Antibody substitutions against ribosomal protein L29

The starting design is an antibody Fv that sits against a largely helical surface of 50S ribosomal protein L29 from Enterobacterales, mainly through CDR-H3 and CDR-L2. All structures and binding changes here come from computer prediction, not laboratory measurement.

Target: MQTLPIANIEALAARRLSEQQIADVLDISLDELKKDREQLSLFRVAIRKGRAKGEAELRGALYRRAKNGDIQAYSELLRREKQQDSD

Starting design: VH: QVQLVQSGAEVKKPGSSVKVSCKASGGSFSDNIIGWVRQAPGQGLEWVGSVDLISGTANYARKFQGRVTITADKSSNIAYMELTSLRFEDTAVYYCARVFSYEIAYKPGFTVEFVKVWGQGTTVTVSS VL: QSALTQPPSASGSPGQSVTISCTGTYNDVRGIDFISWYQQHAGKVPKLMIFEAFLRASGVPDRFSGSKSGNTASLTVSGLQAEDEADYYCSSYDNSLGSIVFGGGTKLTVL

Structure prediction before any mutation:
Amino acid sequence: MQTLPIANIEALAARRLSEQQIADVLDISLDELKKDREQLSLFRVAIRKGRAKGEAELRGALYRRAKNGDIQAYSELLRREKQQDSD
Amino acid sequence: QVQLVQSGAEVKKPGSSVKVSCKASGGSFSDNIIGWVRQAPGQGLEWVGSVDLISGTANYARKFQGRVTITADKSSNIAYMELTSLRFEDTAVYYCARVFSYEIAYKPGFTVEFVKVWGQGTTVTVSS
Amino acid sequence: QSALTQPPSASGSPGQSVTISCTGTYNDVRGIDFISWYQQHAGKVPKLMIFEAFLRASGVPDRFSGSKSGNTASLTVSGLQAEDEADYYCSSYDNSLGSIVFGGGTKLTVL
Repeated sequence: MQTLPIANIEALAARRLSEQQIADVLDISLDELKKDREQLSLFRVAIRKGRAKGEAELRGALYRRAKNGDIQAYSELLRREKQQDSD
Repeated sequence: QVQLVQSGAEVKKPGSSVKVSCKASGGSFSDNIIGWVRQAPGQGLEWVGSVDLISGTANYARKFQGRVTITADKSSNIAYMELTSLRFEDTAVYYCARVFSYEIAYKPGFTVEFVKVWGQGTTVTVSS
Repeated sequence: QSALTQPPSASGSPGQSVTISCTGTYNDVRGIDFISWYQQHAGKVPKLMIFEAFLRASGVPDRFSGSKSGNTASLTVSGLQAEDEADYYCSSYDNSLGSIVFGGGTKLTVL
């Protein structure tokens, strides 16, 4: 009967907070969550989705800077795209 | 989950100092910033300052610079706020606070900070 | 004094919606994106209601919602109940001051 605050989990994961930090902000007990495989799976899916959304936002910001001639933003964008391909 | 329990009420004379304690219990310290907020009678909330338990770095609101010292003992989970050269205007309830702070990677220089957990408050009365 | 401006009071009848504004100065416009809202009943400690402008804190009913437009953030309380009578504060980190700042507070009265 625990309804996880999925939108909040995704939003905080987009900020690159750790699993423990997210749980602390949202008053979630990780110890209790780990006892319920379905709830733990929902929690971790939300984190993966949030991190992907956060990466997309960061890459969008880097792309706009690179188009304006920011060489550091361009280099960082290439580094992140290379890491994505290896995953 | 995390609870903040503060020391008891204080009555002080002008020119003296007060040191309020705040003990954290029942949670992890994944965000290690302890802040202090005060509220004078009938007035709004006012930020006093904070300390980062990992680095030991303190930050004070300009109004209190030179009169406040905020420290913490991470091993005992106790934070302290000391305010010196007390004035009648320092009469207030002083809250300790667990603060979450993080930066926005795609907006350099943007910080999110908010108070997640509040202590019960410590009344400091400055009177002659 | 505060860089965040709130109306000093607001009111509504049970069942209605009330909106409380929080306006940043020109120098604080960026802080509105990450505003937080606190509720304080008389004689009680404050309680976090909303953070990052839109996100409800744990245990906060969904009749409390946050929004923003331009340099103004808003807290909306729908389905107003007597227990919503309290003081409400907005807050953000102010980079120029290097600290959290609070709005002056809004006293919400349920008629």

Numbering runs sequentially along each chain. Binder residues are marked VH or VL, and unmarked residues belong to the target.

Target Arg15 is surrounded: VH Tyr102 and VH Ile104 pack against it, VH Tyr106 hydrogen-bonds to it, and VL Glu52 pairs with its charge. At a second patch, VH Phe100, VH Lys116 and VL Phe51 cover Val25, while VH Ser28 and VH Ser30 hydrogen-bond to Asp24. CDR-L2 also reaches Asn8 and Ala11. Each mutant is built from and compared with the running best, initially this design.

Q: What happens with VH K116L and VL E52Y?

A: The mutant is expected to be a much weaker binder and is set aside. VH Lys116 formed a salt bridge with Asp27, as VL Glu52 did with Arg15. Neutral replacements cannot keep either charge pair, which may be why no reliable binding pose emerges.

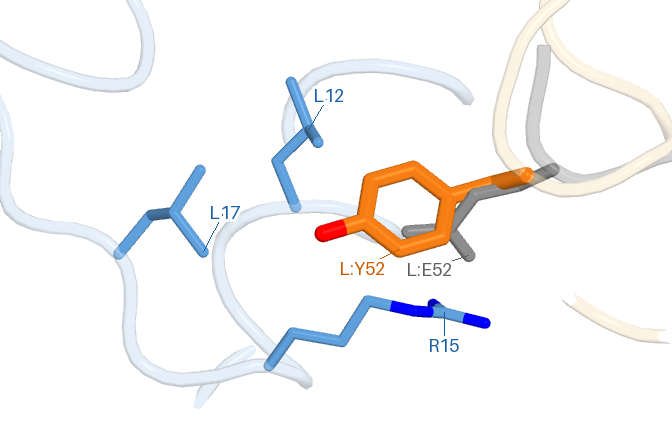
VL E52Y beside target Leu12, Arg15 and Leu17, with the old side chain gray, the new one orange and target residues blue. Throughout, dashed lines are the polar contacts of just the one model drawn; the text follows the consensus of the predictions, so the two can differ.

Q: How does VH S30A/F100P with VL F34Y/E52L fare?

A: The modelled interaction gets much weaker, and the binder's placement becomes uncertain. The substitutions remove the VH Ser30 hydroxyl that bonded to Asp24, the VH Phe100 ring over Asp24 and Val25, and the VL Glu52 charge facing Arg15, which VL Phe34 only grazed. Any of these could matter.

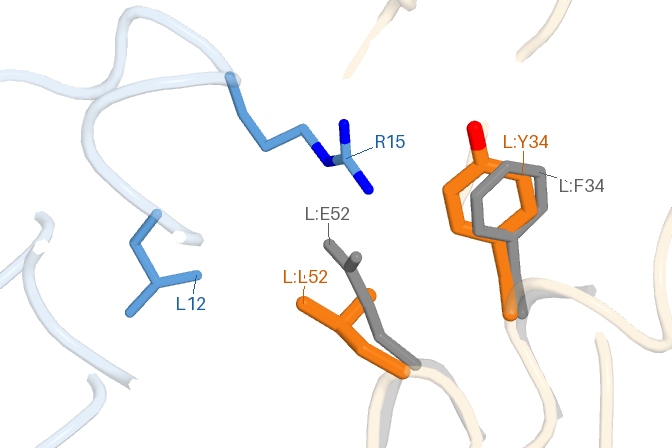
VL F34Y/E52L, overlaid on the earlier pose, near target Leu12 and Arg15.

Q: What do VH A105M and VL A57L do?

A: This mutant is expected to be a stronger binder and becomes the running best. In CDR-H3, VH Ala105 hardly reached Leu58, whereas methionine lies against both Leu58 and Arg16. In CDR-L2, VL Leu57 reaches Val25, where alanine had no lasting contact. Elsewhere, VH Arg98 gains packing with Asp24, VH Phe100 meets Gln21, and VH Lys116 bonds to the Val25 backbone. Longer nonpolar side chains plausibly fill unused space, though neither substitution can be credited alone.

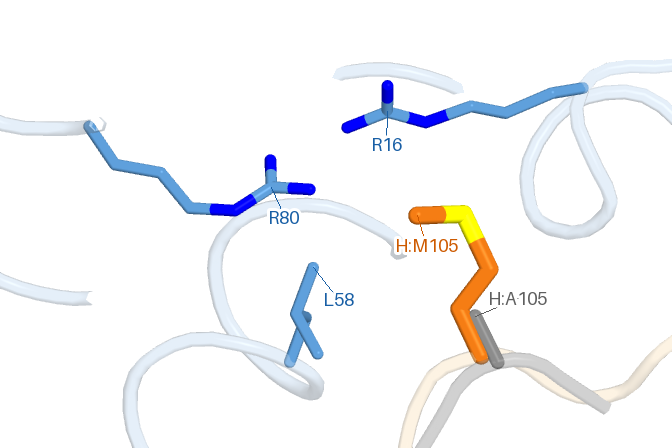
VH A105M with target Arg16, Leu58 and Arg80.

Q: What follows from VH S28F/I104V with VL L55H?

A: The modelled interaction gets weaker. The shorter VH Val104 gives up most of the packing on Arg15, and VH Phe28 only brushes Asp24. VL His55 rests on Ala11 instead of Asn8, while VL Phe51 loses Val25 and Leu26. These losses may outweigh a new contact between VH Pro108 and Arg65.

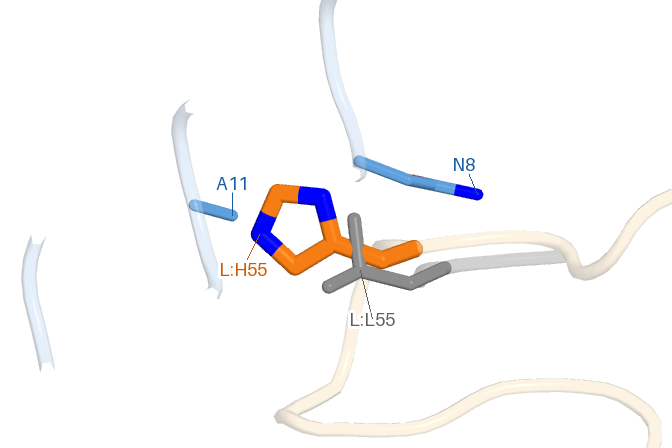
VL L55H with target Asn8 and Ala11.

Q: What is the effect of VH Y106E and VL S58Y?

A: The modelled interaction is about unchanged, so the running best stays. VH Tyr106 lay against Glu57 and Leu58; glutamate keeps Leu58 and forms a salt bridge with Arg15, but sits near the like charge of Glu57. VL Tyr58 packs against Pro5, which serine only grazed, and makes a backbone hydrogen bond to Asn8. Repulsion and lost contacts at Gln21 and Val25 may offset the gains.

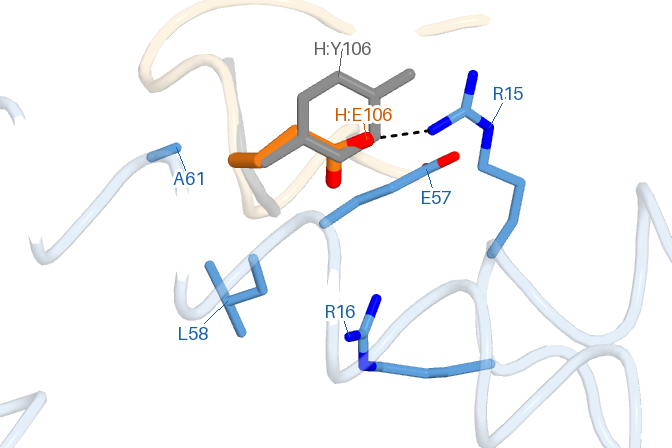
VH Y106E among target Arg15, Arg16, Glu57 and Leu58.

Q: How about VH D31N/M105A/Y106D with VL G31S?

A: A weaker binder is expected. VH Ala105 surrenders methionine's packing on Arg16 and Leu58. VH Asp106 brings negative charge near Glu57 without bridging to Arg15, perhaps because aspartate is shorter than glutamate. Position 31 of either chain makes little or no contact.

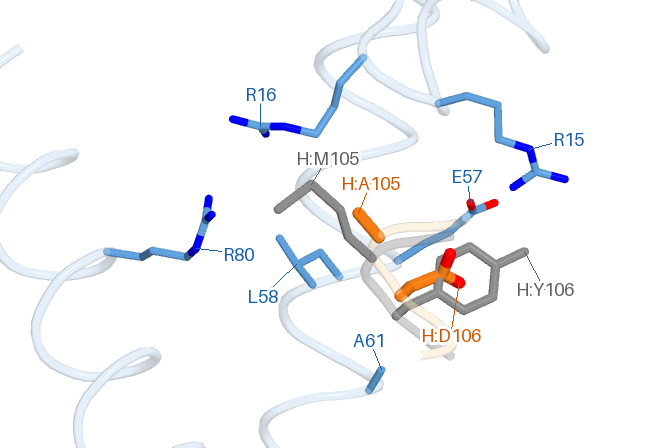
VH M105A/Y106D near target Arg15, Arg16, Glu57 and Leu58.

Q: What comes of VH F100W/Y102M/Y106W with VL L55P?

A: The modelled interaction gets much weaker, leaving no dependable pose. All three VH aromatics were engaged: VH Phe100 with Gln21, Asp24 and Val25, VH Tyr102 with Leu12, Arg15 and Leu17, and VH Tyr106 with Glu57 and Leu58. Their replacements may fit poorly, and proline could distort CDR-L2 beside Asn8.

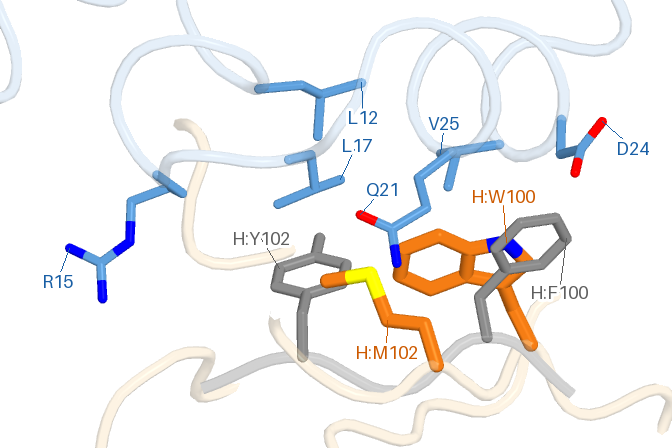
VH F100W/Y102M with target Leu12, Arg15, Leu17, Asp24 and Val25.

Q: What does VH M105W/K116W do?

A: The mutant is expected to be a much weaker binder, and it cannot be placed with confidence. Tryptophan cannot reproduce the salt bridge from VH Lys116 to Asp27, and its rigid rings may not fit where flexible VH Met105 met Arg16 and Leu58.

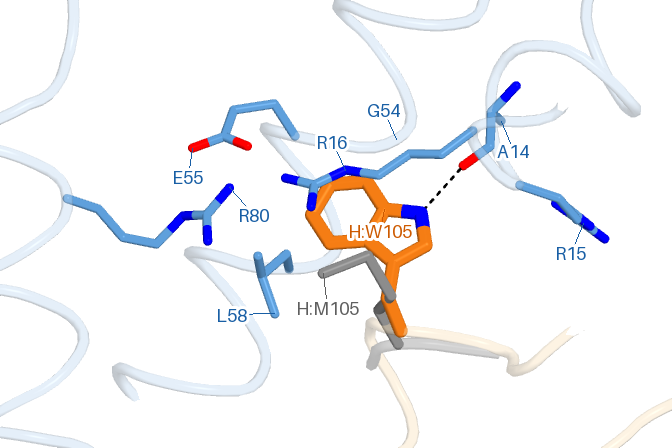
VH M105W near target Arg16, Gly54, Leu58 and Arg80.

Q: How does VH Y102Q/K116M with VL E52Q/L57M compare?

A: The modelled interaction gets much weaker, with no settled pose to inspect. VH Met116 and VL Gln52 roughly preserve size but lack the charges that paired with Asp27 and Arg15. The VH Tyr102 ring beside Arg15 and the VL Leu57 side chain on Val25 are also replaced, so charge is only one possible cause.

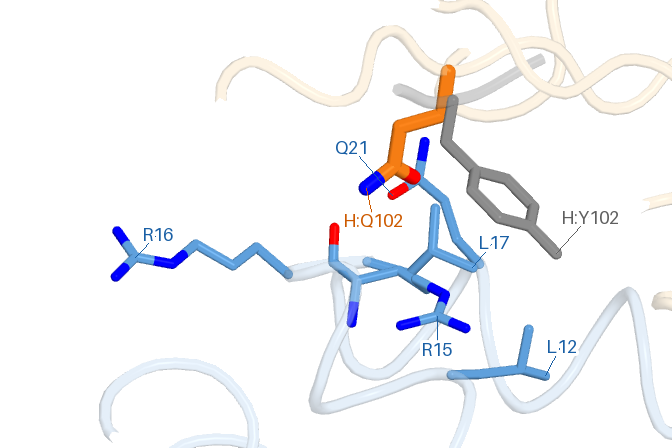
VH Y102Q, overlaid on the earlier pose, near target Leu12, Arg15 and Leu17.

Q: What happens with VH R98K/Y102H/Y106W and VL F51K?

A: A much weaker binder is expected, without a trustworthy pose. Framework residue VL Phe51 lay against Leu12, Val25 and Leu26, a nonpolar surface likely to suit lysine poorly. The VH substitutions also alter the arginine paired with Asp24 and both tyrosines packed around Arg15 and Leu58.

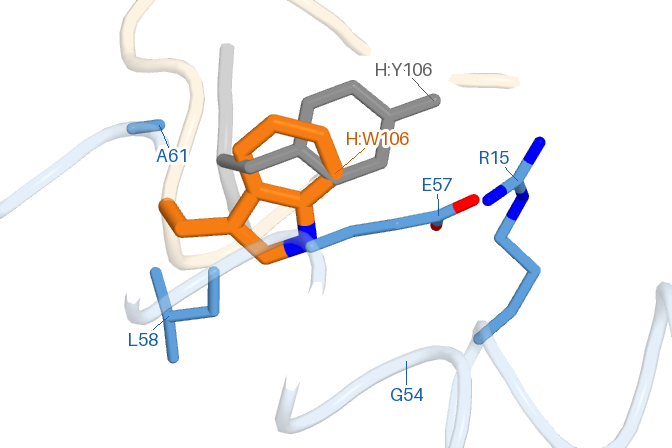
VH Y106W, overlaid on the earlier pose, near target Arg15, Glu57 and Leu58.

Q: What results from VH P108S and VL L57I?

A: The modelled interaction gets much weaker. VL Ile57 only skims Val25, where leucine packed, and VH Ser108 loses proline's faint contact with Arg65. VH Arg98 also lets go of Asp24, and VH Lys116 loses its bond to the Val25 backbone. Different side-chain branching or a looser CDR-H3 could be responsible.

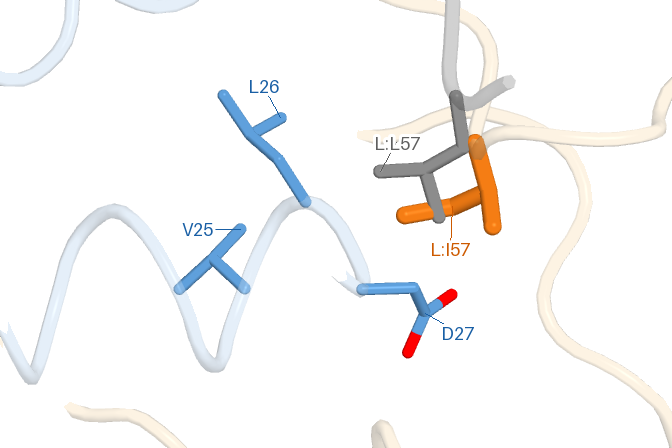
VL L57I with target Val25, Leu26 and Asp27.

Q: How does VH R98G/F100Y fare?

A: It is expected to be a weaker binder. Glycine has no side chain to replace the salt bridge and packing between VH Arg98 and Asp24. VH Tyr100 still covers Asp24 and Val25 but loses Gln21. Other Val25 contacts also disappear, suggesting a looser hold on this patch.

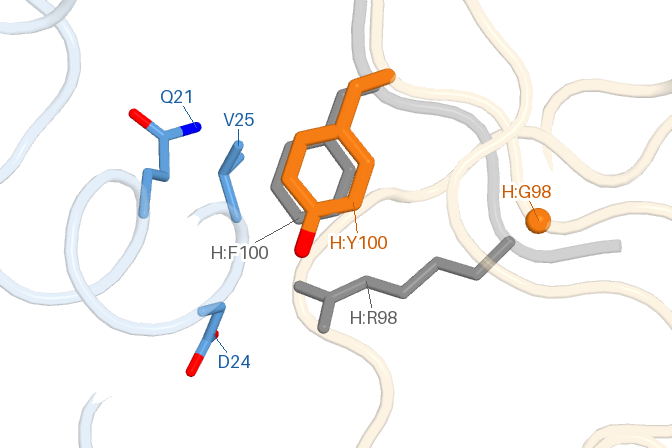
VH R98G/F100Y with target Gln21, Asp24 and Val25.

Q: What about VH D31S/A58T/M105A with VL L57K?

A: Here the modelled interaction gets much weaker. VH Ala105 scarcely reaches Arg16 and Leu58, and VL Lys57 leaves Val25 for a glancing contact with Asp27. The salt bridge from VH Arg98 to Asp24 goes too. VH positions 31 and 58 have no lasting target contact before or after, making them less likely causes.

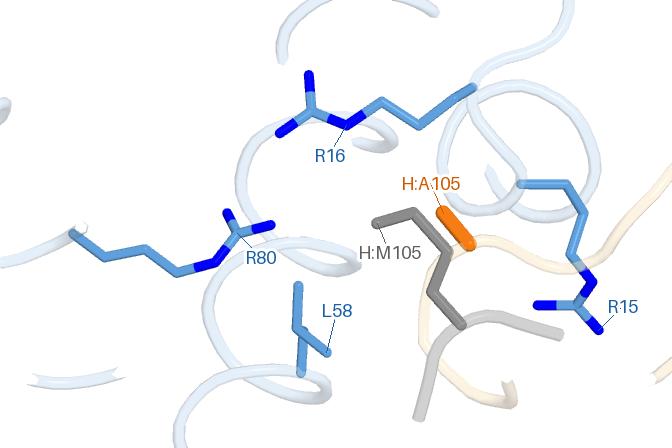
VH M105A with target Arg15, Arg16, Leu58 and Arg80.

Q: What do VH F100I/I104L and VL F34L do?

A: The result is expected to be a much weaker binder. VH Ile100 keeps Val25 but misses Gln21 and Asp24, which the broader ring covered. VH Leu104 still packs against Arg15, while VL Leu34 loses a marginal contact there. Reduced coverage around Asp24, where VH Arg98 also loses packing, is a plausible explanation.

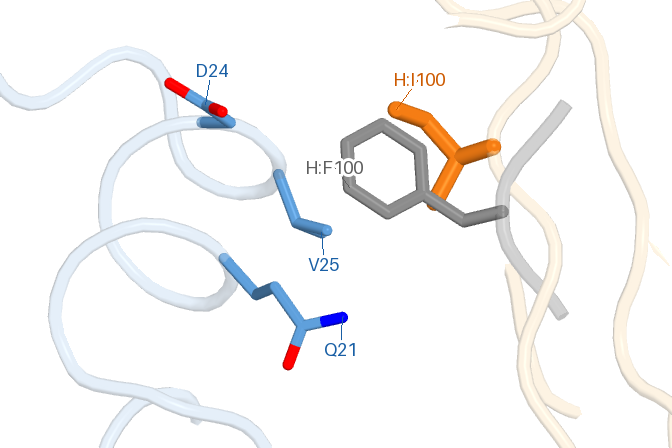
VH F100I with target Gln21, Asp24 and Val25.

Q: What is the effect of VH Y106E with VL L55H/S58Y?

A: The modelled interaction gets stronger, and all three substitutions enter the running best. VH Glu106 bridges to Arg15 and packs against Leu58 and Ala61, although Glu57 remains close. VL Tyr58 again engages Pro5 and Asn8, and VL His55 trades leucine's Asn8 contact for Ala11. Only VL L55H separates this from the earlier mutant that made no difference, so histidine appears to help in this setting. It also appeared in a mutant predicted to be weaker, and its contacts do not clearly explain the benefit.

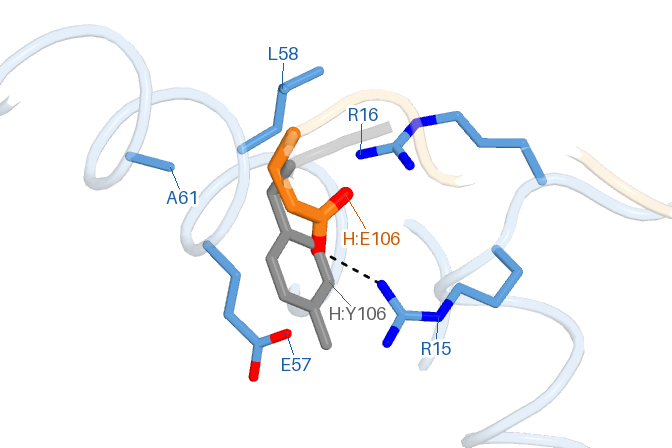
VH Y106E with target Arg15, Glu57, Leu58 and Ala61.

Q: How does VH S28F/F29S/D52S/K116R compare?

A: It is expected to be a stronger binder and takes over as the running best. VH Lys116 paired with Asp27; arginine instead packs against Val25 and hydrogen-bonds to its backbone, perhaps aided by its longer reach. In CDR-H1, VH Phe28 only brushes Gln20, where serine packed, and VH Ser29 grazes Asp24. VH position 52 stays clear of the target. Arginine makes the clearest new contacts, but its contribution is not isolated.

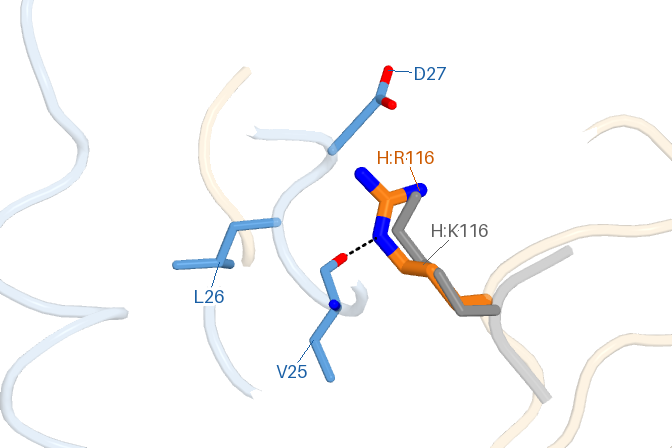
VH K116R with target Val25, Leu26 and Asp27.

Q: What follows from VH R98K/M105D with VL F34N/H55M?

A: The modelled interaction gets much weaker. VH Lys98 keeps the positive charge yet loses the Asp24 salt bridge, suggesting that arginine's shape matters. Short, charged VH Asp105 loses Arg16 and hardly meets nonpolar Leu58. VL Met55 retains Ala11, while VL Asn34 drops a slight contact with Arg15.

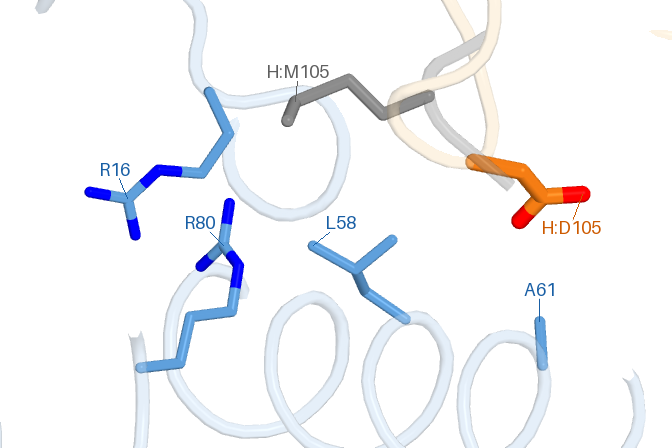
VH M105D with target Arg16, Leu58, Ala61 and Arg80.

Q: What happens with VH F100V/E106D/P108K and VL L57G?

A: This mutant is expected to be a much weaker binder, with no reliable placement. Valine offers less surface to Asp24 and Val25, and aspartate may not reach Arg15 and Arg16, both now paired with VH Glu106. Lysine puts a positive charge where VH Pro108 rested on Arg65, and glycine could loosen CDR-L2.

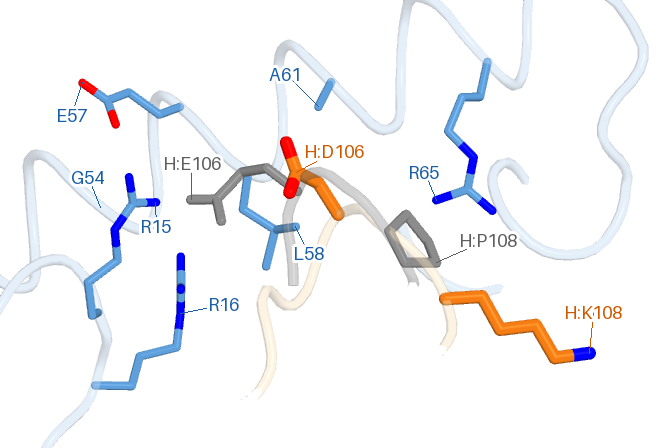
VH E106D/P108K, overlaid on the earlier pose, near target Arg15, Arg16, Glu57 and Arg65.

The overall best design carries VH S28F/F29S/D52S/A105M/Y106E/K116R and VL L55H/A57L/S58Y. It is expected to be a much stronger binder than the starting design, and its interface is predicted with confidence.

Final design: VH: QVQLVQSGAEVKKPGSSVKVSCKASGGFSSDNIIGWVRQAPGQGLEWVGSVSLISGTANYARKFQGRVTITADKSSNIAYMELTSLRFEDTAVYYCARVFSYEIMEKPGFTVEFVRVWGQGTTVTVSS VL: QSALTQPPSASGSPGQSVTISCTGTYNDVRGIDFISWYQQHAGKVPKLMIFEAFHRLYGVPDRFSGSKSGNTASLTVSGLQAEDEADYYCSSYDNSLGSIVFGGGTKLTVL

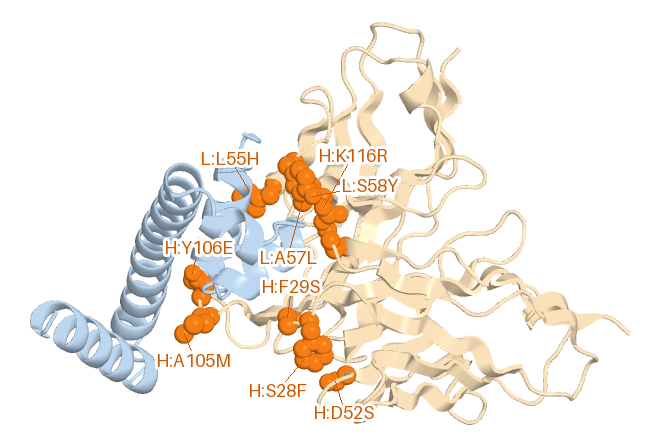
The whole final complex, with the target pale blue, the binder pale orange and side chains that differ from the start as orange spheres.

For this target, the predictions favor surrounding Arg15 with both charge and packing: glutamates at VL 52 and VH 106, tyrosine at VH 102 and isoleucine at VH 104. Beside them, a long, flexible, nonpolar side chain such as VH Met105 suits Arg16 and Leu58. At Asp24 and Val25, they favor VH Arg98 for a salt bridge, VH Phe100 for broad packing, and a long, basic hydrogen-bond donor at VH 116. On the light chain, VL Phe51 covers Leu12, VL His55 meets Ala11, and VL Tyr58 engages Pro5, Asn8 and Leu26. Leucine is favored at VL 57, although its final contacts are slight.

The predictions argue against neutralizing VL 52 or VH 116, replacing VH Arg98 or the rings at VH 100 and 102, putting a short or very bulky residue at VH 105, and using aspartate at VH 106. Those substitutions always came with others, so each warning is an inference from a recurring pattern.